Engineer: The site on our target, a MaoC-like domain-containing protein, mixes exposed strand backbone with charged and greasy side chains. An antibody Fv has to cover it while replacing the water those polar groups give up.

The target is: MTITYDSVSVGDALPPHTSAPISRHTLALYCGASGDHNPIHVDSDFARSSGMPDVFAHGMLSMAFLAQLLTKWVPQEQIRHWGVRFTSITPVQVKVQCTGKVIEKFEADGERRVRLEITAATDKGQQTLAGDAIVALP

The starting Fv is: VH: EVKLVESEGGLVQPGSSMKFSCTASGFFLIELSNAWVRQVPGKGLEWVANIEPGGGNSDYLDSLKSRFIISRDNAKNILYLQMSSLKSEDTATYYCARDDGDLGYAYWGQGTTLTVSS VL: DIVMTQSQKFMSTSVGDRVSVTCKASQNIGSYLAWYQQKPGQSPKALIYSASNRASGVPDRFTGSGSGTDFTLTINNVQSEDLAYFCQQYRIRSSTFGGGTKLEIK

A model of the two together, with the target as the first chain:
Amino acid sequence: MTITYDSVSVGDALPPHTSAPISRHTLALYCGASGDHNPIHVDSDFARSSGMPDVFAHGMLSMAFLAQLLTKWVPQEQIRHWGVRFTSITPVQVKVQCTGKVIEKFEADGERRVRLEITAATDKGQQTLAGDAIVALP
Amino acid sequence: EVKLVESEGGLVQPGSSMKFSCTASGFFLIELSNAWVRQVPGKGLEWVANIEPGGGNSDYLDSLKSRFIISRDNAKNILYLQMSSLKSEDTATYYCARDDGDLGYAYWGQGTTLTVSS
Amino acid sequence: DIVMTQSQKFMSTSVGDRVSVTCKASQNIGSYLAWYQQKPGQSPKALIYSASNRASGVPDRFTGSGSGTDFTLTINNVQSEDLAYFCQQYRIRSSTFGGGTKLEIK
Repeated sequence: MTITYDSVSVGDALPPHTSAPISRHTLALYCGASGDHNPIHVDSDFARSSGMPDVFAHGMLSMAFLAQLLTKWVPQEQIRHWGVRFTSITPVQVKVQCTGKVIEKFEADGERRVRLEITAATDKGQQTLAGDAIVALP
Repeated sequence: EVKLVESEGGLVQPGSSMKFSCTASGFFLIELSNAWVRQVPGKGLEWVANIEPGGGNSDYLDSLKSRFIISRDNAKNILYLQMSSLKSEDTATYYCARDDGDLGYAYWGQGTTLTVSS
Repeated sequence: DIVMTQSQKFMSTSVGDRVSVTCKASQNIGSYLAWYQQKPGQSPKALIYSASNRASGVPDRFTGSGSGTDFTLTINNVQSEDLAYFCQQYRIRSSTFGGGTKLEIK
């Protein structure tokens, strides 16, 4: 189903997206797939020696879940911009809860667009990513 | 109890270097973003630099990027600001602050003053 | 760069009054706006986060409103001290602050 500019209002929420709990197995697989081999994400002994209680997820893994919020809503080629700031770590074994809201409708470069406020947080309520996106809507 | 405590300030001559530290307690610096913010006496607040949680990238006010370095010692739980080629316009009170995401900068140190004067 | 403008640098008022401090962002920042209070010689103290939520321990005489580009801090029952109020956008890592509004209490 195609989301259209006229079907969207400022204040509308995107369908939420929630990850499975981030397992140590997921971190091991993501370490290999992403090329981010920092042992803080996969080696509990290393993490504890660094002053942390345990390993935590790669920041880019949390971004991947937040990107799924957008790609589940619109085709990827309609995304003109998106970006985040990292606000806290994503601990191992949490779920990543992604939400989005339309904050602006506008035209640019001959194209109708919406601006989104997008957020990732743990299922314990801690925000991990704060971001925005610009999406073209037909 | 969350606390942020900056190192002693100082009086230095133009062209000098100085390093501030900010010791954190009640949380681990690696868990959240942290920032340095400065304030010229009687003036507004100016963001200087930020370091991300985790393996964290840094970002700087464009005019300071070539002279200032933010860093973090995760094991000692200390945030640093290394300042080089100091100028009189760098005279300010410097605050470390914890960036609490959607809560904004919820915790601030008490500030430390740098004076750059010939 | 996102420029934050507090158009009034000084506001005269009296104890017990209601005042509104305004802040305008140069682009849409959604709800990523905070308000800070600063007393002379002290560090800033968080008042409002996410445009409208009071920080822990902040009395309900402080209320924040607005979203997008136009924001207001409303202060009821103004107290007798000279205080400054700053807005901050934190939508992006390169956060920026307004120039501040100082209340001059009669």

Analyst: Every structure and binding effect here is predicted, not measured. Numbering runs sequentially along each chain, not by an antibody scheme. Binder residues are marked heavy or light, and the rest are the target's.

Engineer: Heavy E31 lies against M52 and I89 and pairs backbones with I89. Heavy S33 pairs backbones with T87 and hydrogen-bonds to the F86 backbone. Is heavy E31D with heavy S33D favourable?

Analyst: No, predicted binding is far worse, with no reliable pose. Short acidic side chains may sit badly beside backbone carbonyls, though neither edit is isolated.

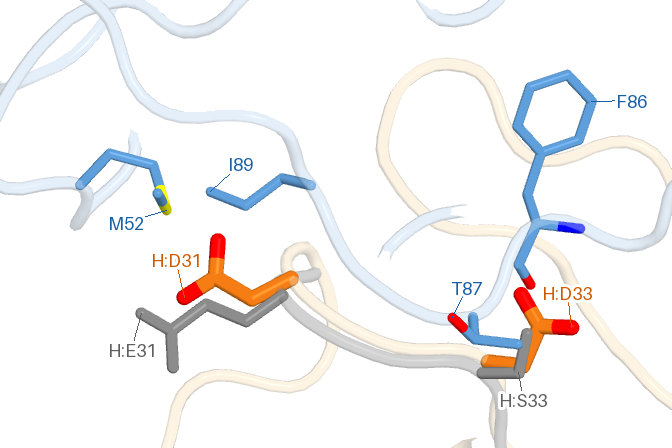
Heavy E31D and S33D are overlaid on the earlier pose, old side chains gray and new orange, with target M52, F86, T87 and I89 blue. Dashes in these pictures mark polar contacts in a single prediction; only those that persist from model to model count as bonds in the text.

Engineer: Light Y32 rests on E117 and A130 and hydrogen-bonds to T119, while the light Y90 backbone bonds to R85. Should I worry about light Y32K with light Y90T?

Analyst: Yes, binding is predicted to worsen sharply, and the placement is uncertain. Losing either flat side chain could remove packing support.

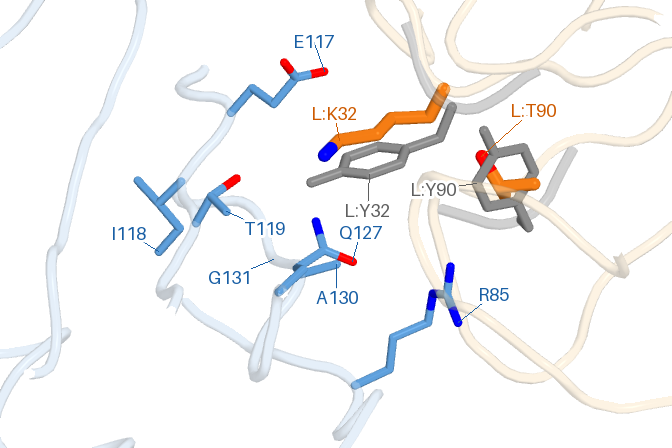
Light Y32K and Y90T are overlaid on the earlier pose near target R85, E117, T119 and A130.

Engineer: Does heavy S33A alone, at the serine bonding to F86 and T87, reduce affinity?

Analyst: No, it raises predicted affinity and becomes the running best. The F86 bond goes, but the T87 backbone pairing stays. A small nonpolar group may fit here without the cost of stripping water from a hydroxyl.

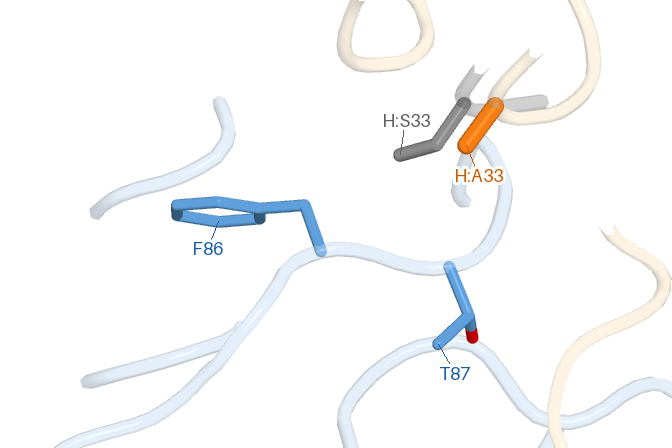
Heavy S33A is shown with target F86 and T87.

Engineer: Heavy E52 leans on F86. Would heavy E52N bind better or worse than the running best?

Analyst: Worse, by prediction. Asparagine still meets F86, so the contacts don't explain the drop.

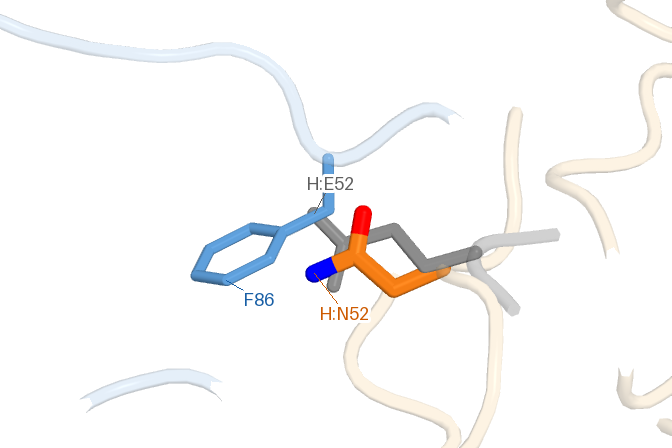
Heavy E52N is shown beside target F86.

Engineer: Heavy G101 grazes R85, T87 and Q127, and the light S31 backbone bonds to E117. Would heavy G101D with light S31V help?

Analyst: No, the pair is computed to be strongly unfavourable and gives no dependable complex. Crowding at the glycine is plausible, but valine could also be responsible.

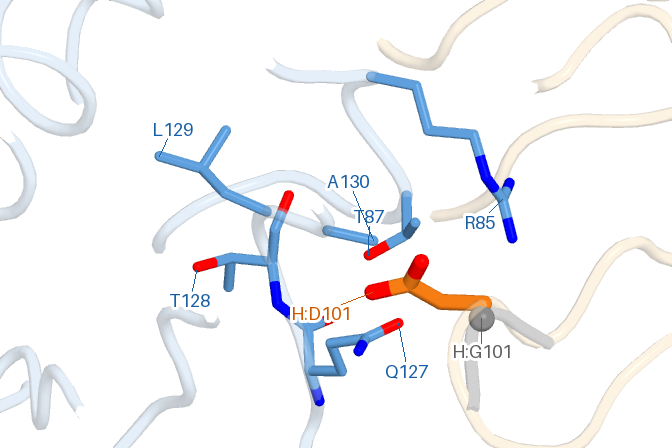
Heavy G101D is overlaid on the earlier pose near target R85, T87 and Q127.

Engineer: Heavy P53 nestles against F86, T87 and S88, while light I29 only brushes E117. Might heavy P53V with light I29Y wreck binding?

Analyst: Yes, expected binding falls steeply, and the pose is unreliable. The heavy loop may need proline's shape, or tyrosine may crowd the light loop.

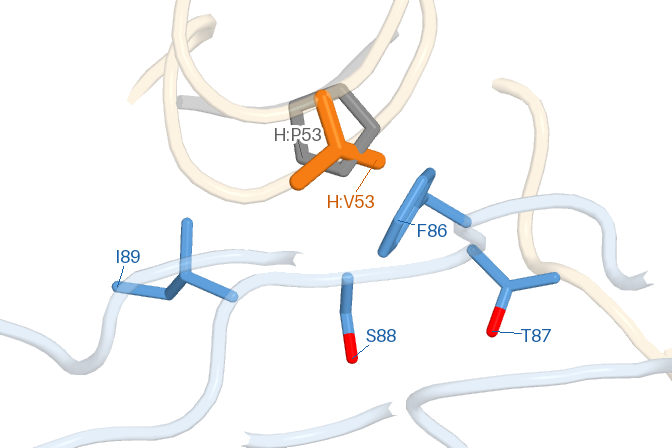
Heavy P53V is shown with target F86, T87, S88 and I89.

Engineer: Does heavy P53Q alone, replacing that proline against F86 through S88, lower affinity?

Analyst: Yes, predicted affinity drops greatly. No trustworthy contacts emerge, but this single edit suggests that the compact, rigid ring matters.

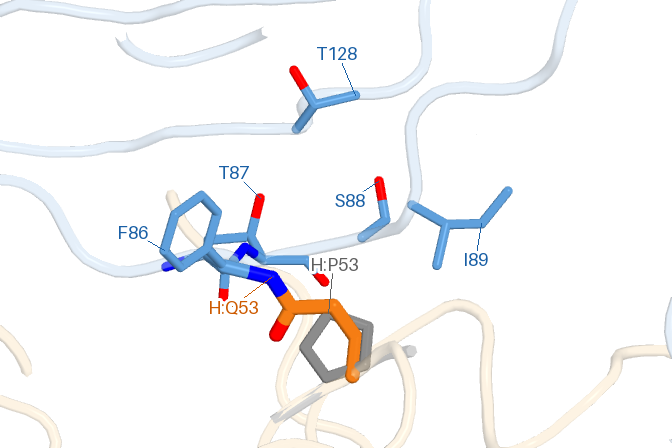
Heavy P53Q is shown with target F86 through I89 and T128.

Engineer: Heavy D100 has no lasting target contact, and light I29 skims E117. Is heavy D100S with light I29V better or worse?

Analyst: Neither, as modelled binding is about the same, so the running best stays. Serine makes no stable contact and valine still skims E117, suggesting some tolerance at both positions.

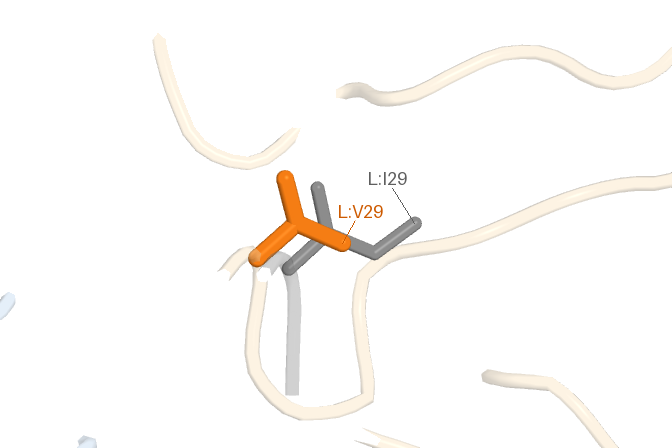
Light I29V is shown with no target residue close enough to draw.

Engineer: Heavy D102 lies against Q127 and bonds to it through its backbone, and light S31 makes its backbone bond to E117. Is heavy D102E with light S31D a favourable change?

Analyst: No, it is predicted to be much worse, with no settled arrangement. Aspartate could repel E117, or the longer glutamate could disturb the fit at Q127.

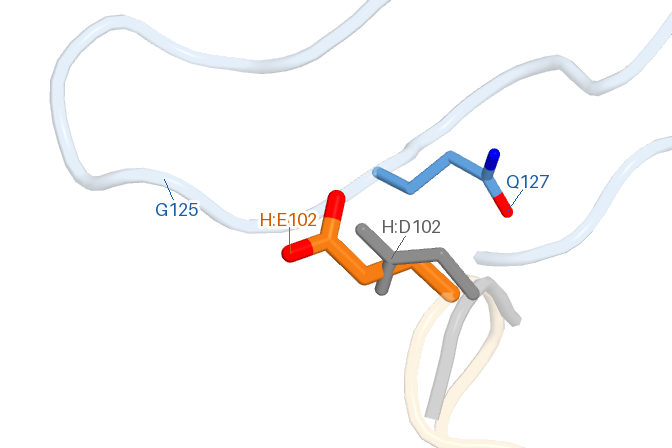
Heavy D102E is overlaid on the earlier pose near target G125 and Q127.

Engineer: Light I92 hardly reaches R85. Should light I92V concern me?

Analyst: Yes, binding is predicted to worsen. Valine still grazes R85, while light N28 gains packing against I103 and heavy F28 loses it against G51. The Fv may shift subtly, but the local contacts offer no explanation.

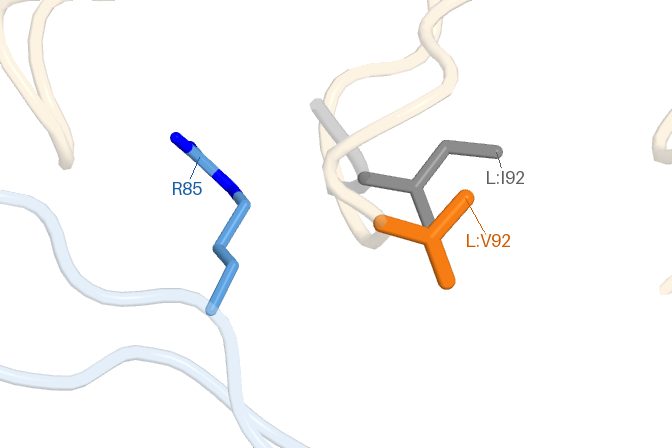
Light I92V is shown beside target R85.

Engineer: Does heavy P53R, at the proline covering F86, T87 and S88, reduce affinity?

Analyst: Yes, computed affinity falls a long way, without a credible pose. Like the valine and glutamine variants, this fits a need for proline's shape.

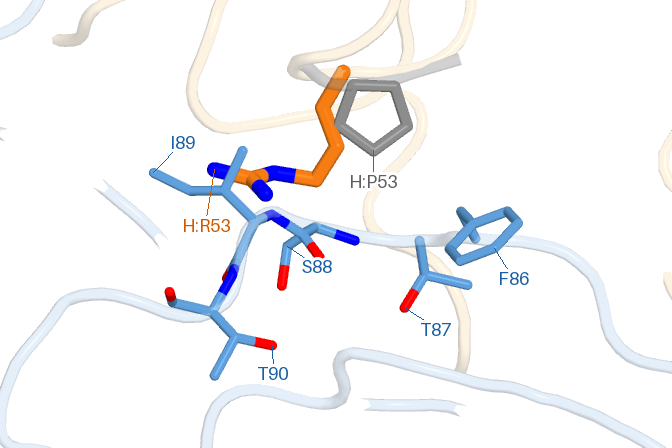
Heavy P53R is overlaid on the earlier pose near target F86 through T90.

Engineer: Would heavy G101F, at the glycine just brushing R85, T87 and Q127, bind better or worse than the running best?

Analyst: Far worse in the prediction, and its position on the target is unclear. There may be little room for a side chain, or the loop may need glycine's backbone angles.

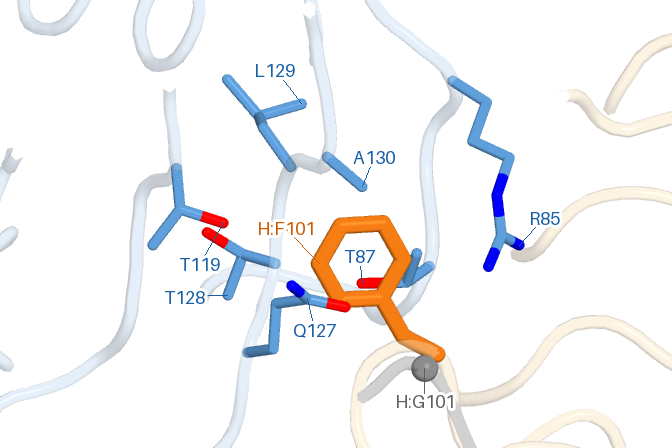
Heavy G101F is overlaid on the earlier pose near target R85, T87, T119 and Q127.

Engineer: Heavy E31 now touches I89 and pairs with its backbone. Light Y32 meets E117, A130 and T119. Is heavy E31M with light Y32R favourable?

Analyst: Yes, predicted binding improves, and both edits join the running best. Methionine keeps the I89 contacts and adds target M52 and P53. Arginine keeps tyrosine's contacts, lies against G131 and hydrogen-bonds to the I118 and G131 backbones. Heavy D102 also gains a bond to Q127. Methionine probably suits the greasy patch, and arginine's flat tip can donate bonds to carbonyls, but their contributions aren't separable.

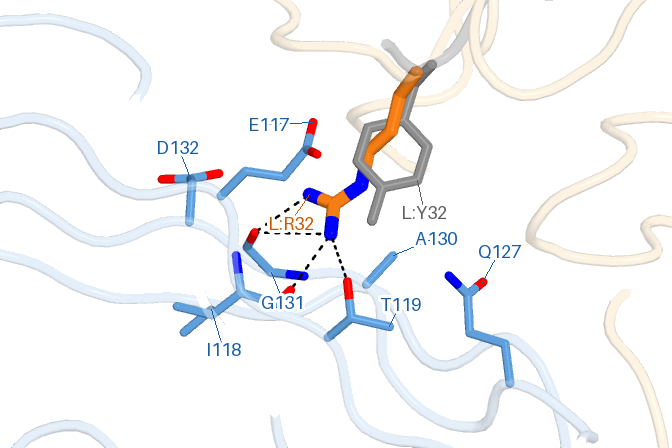
Light Y32R is shown with target E117, I118, T119, A130 and G131.

Engineer: Light G30 grazes I103 and E117, and light R32 holds that network around I118, T119 and G131. Should I worry about light G30R with light R32K?

Analyst: Yes, modelled binding is far weaker. The new arginine touches I103 but approaches the like-charged R115. Lysine trades the network for a salt bridge to E117. Heavy A33 loses its T87 pairing, and heavy D102 its packing and backbone bond with Q127. Repulsion, the lost network or both may dislodge the Fv.

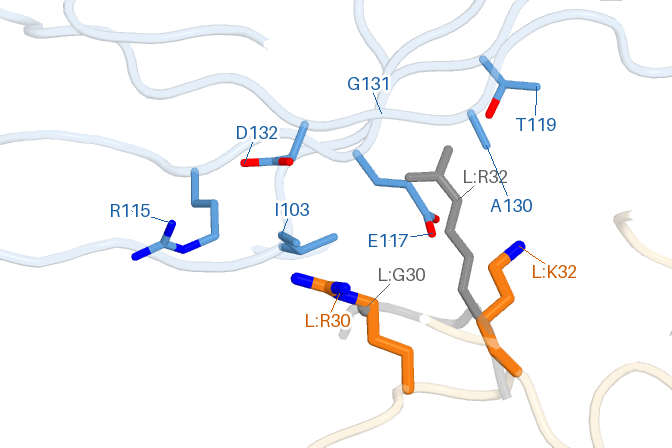
Light G30R and R32K are shown with target I103, R115, E117, T119 and G131.

Engineer: Heavy F28 rests on target G51 and P53, and the light Y90 backbone bonds to R85. Does heavy F28P with light Y90F reduce affinity?

Analyst: No, expected affinity rises, and both edits are carried forward. Proline has no persistent target contact, phenylalanine keeps the R85 bond, and light R32 loses its packing against G131. These contacts don't explain the gain, which could come from either edit.

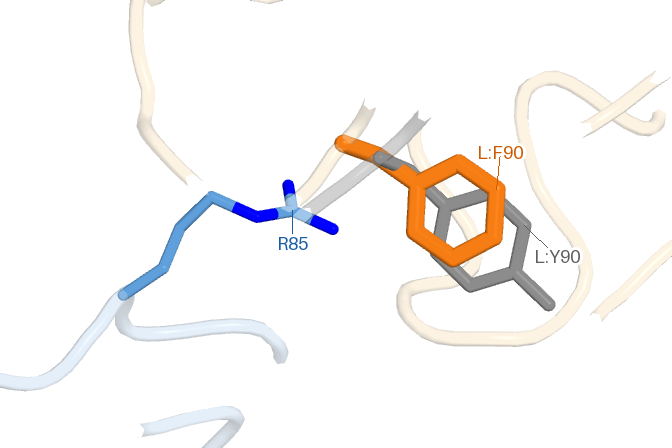
Light Y90F is shown beside target R85.

Engineer: Heavy G54 skims F56 and I89, while heavy L103 makes no consistent contact. Is heavy G54D with heavy L103Y better or worse than the running best?

Analyst: It is predicted to be worse. Yet aspartate presses against F56, tyrosine grazes G125, and light R32 regains its G131 packing. Heavy E52 and light N28 also gain bonds to the F86 and I103 backbones, respectively. Placing a charge against an aromatic ring may cost more than these contacts repay, though the tyrosine could also contribute.

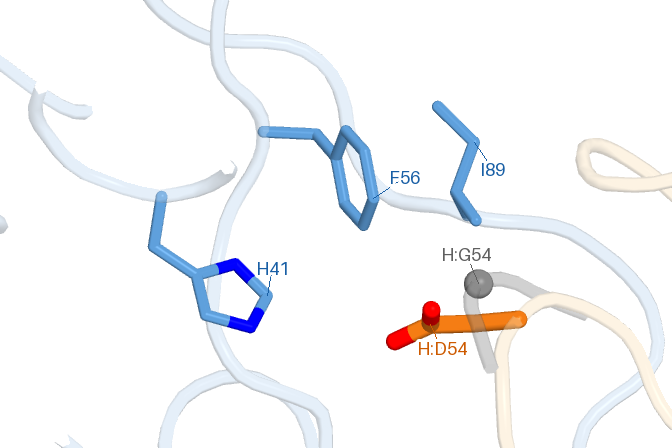
Heavy G54D is shown with target H41, F56 and I89.

Engineer: Heavy G55 has no regular contact with the target. Is heavy G55K favourable?

Analyst: No, computed binding is far poorer, with no convincing pose. The turn may need glycine's flexibility or lack space for lysine.

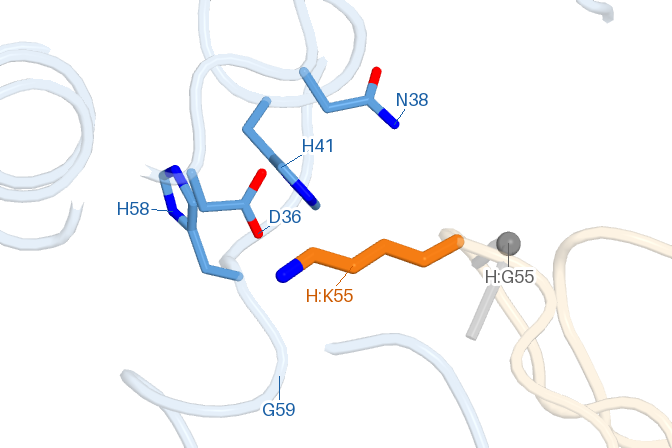
Heavy G55K is overlaid on the earlier pose near target D36, N38, H41 and H58.

Engineer: Which design comes out best?

Analyst: The one with heavy F28P, E31M and S33A plus light Y32R and Y90F. It is predicted to bind far better than the start, with a confidently modelled interface.

Its sequence is: VH: EVKLVESEGGLVQPGSSMKFSCTASGFPLIMLANAWVRQVPGKGLEWVANIEPGGGNSDYLDSLKSRFIISRDNAKNILYLQMSSLKSEDTATYYCARDDGDLGYAYWGQGTTLTVSS VL: DIVMTQSQKFMSTSVGDRVSVTCKASQNIGSRLAWYQQKPGQSPKALIYSASNRASGVPDRFTGSGSGTDFTLTINNVQSEDLAYFCQQFRIRSSTFGGGTKLEIK

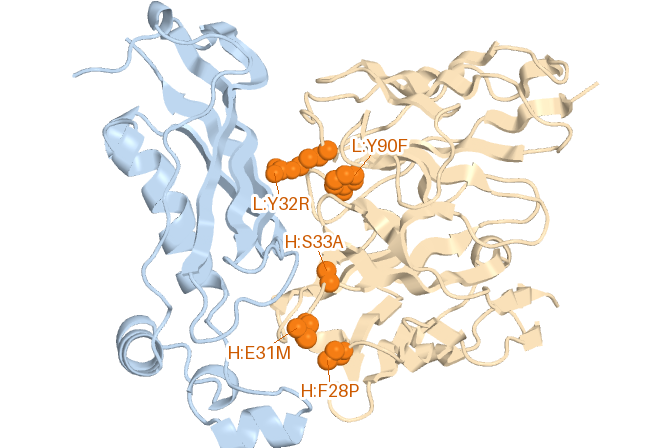
The final complex shows the target in pale blue and the binder in pale orange, with side chains that differ from the start as orange spheres.

Engineer: What does this target want from a binder?

Analyst: The predictions favour backbone pairing with T87 and I89, carried by a small alanine at heavy 33 and a methionine at heavy 31 that joins heavy I30 against M52. They prefer proline at heavy 53 and glutamate at heavy 52, both against F86.

On the light chain, they favour arginine at light 32, bonding to I118, T119 and G131, and an aromatic residue at light 90, whose backbone bonds to R85. Those choices, like the methionine and the proline at heavy 28, rest on paired edits. The modelled interface also keeps salt bridges from heavy D99 to R85 and light R91 to D132, and hydrogen bonds from heavy D102 to Q127 and light S31 to E117.

The predictions argue against bulky replacements for heavy G55 and G101, and against shortening light I92, although all three have little target contact. Less directly, they disfavour lysine at light 32, extra positive charge near R115, and aspartate at heavy 31, 33 or 54 or at light 31. Overall, they favour preserved loop shape and well-matched hydrogen bonds over simply adding contacts.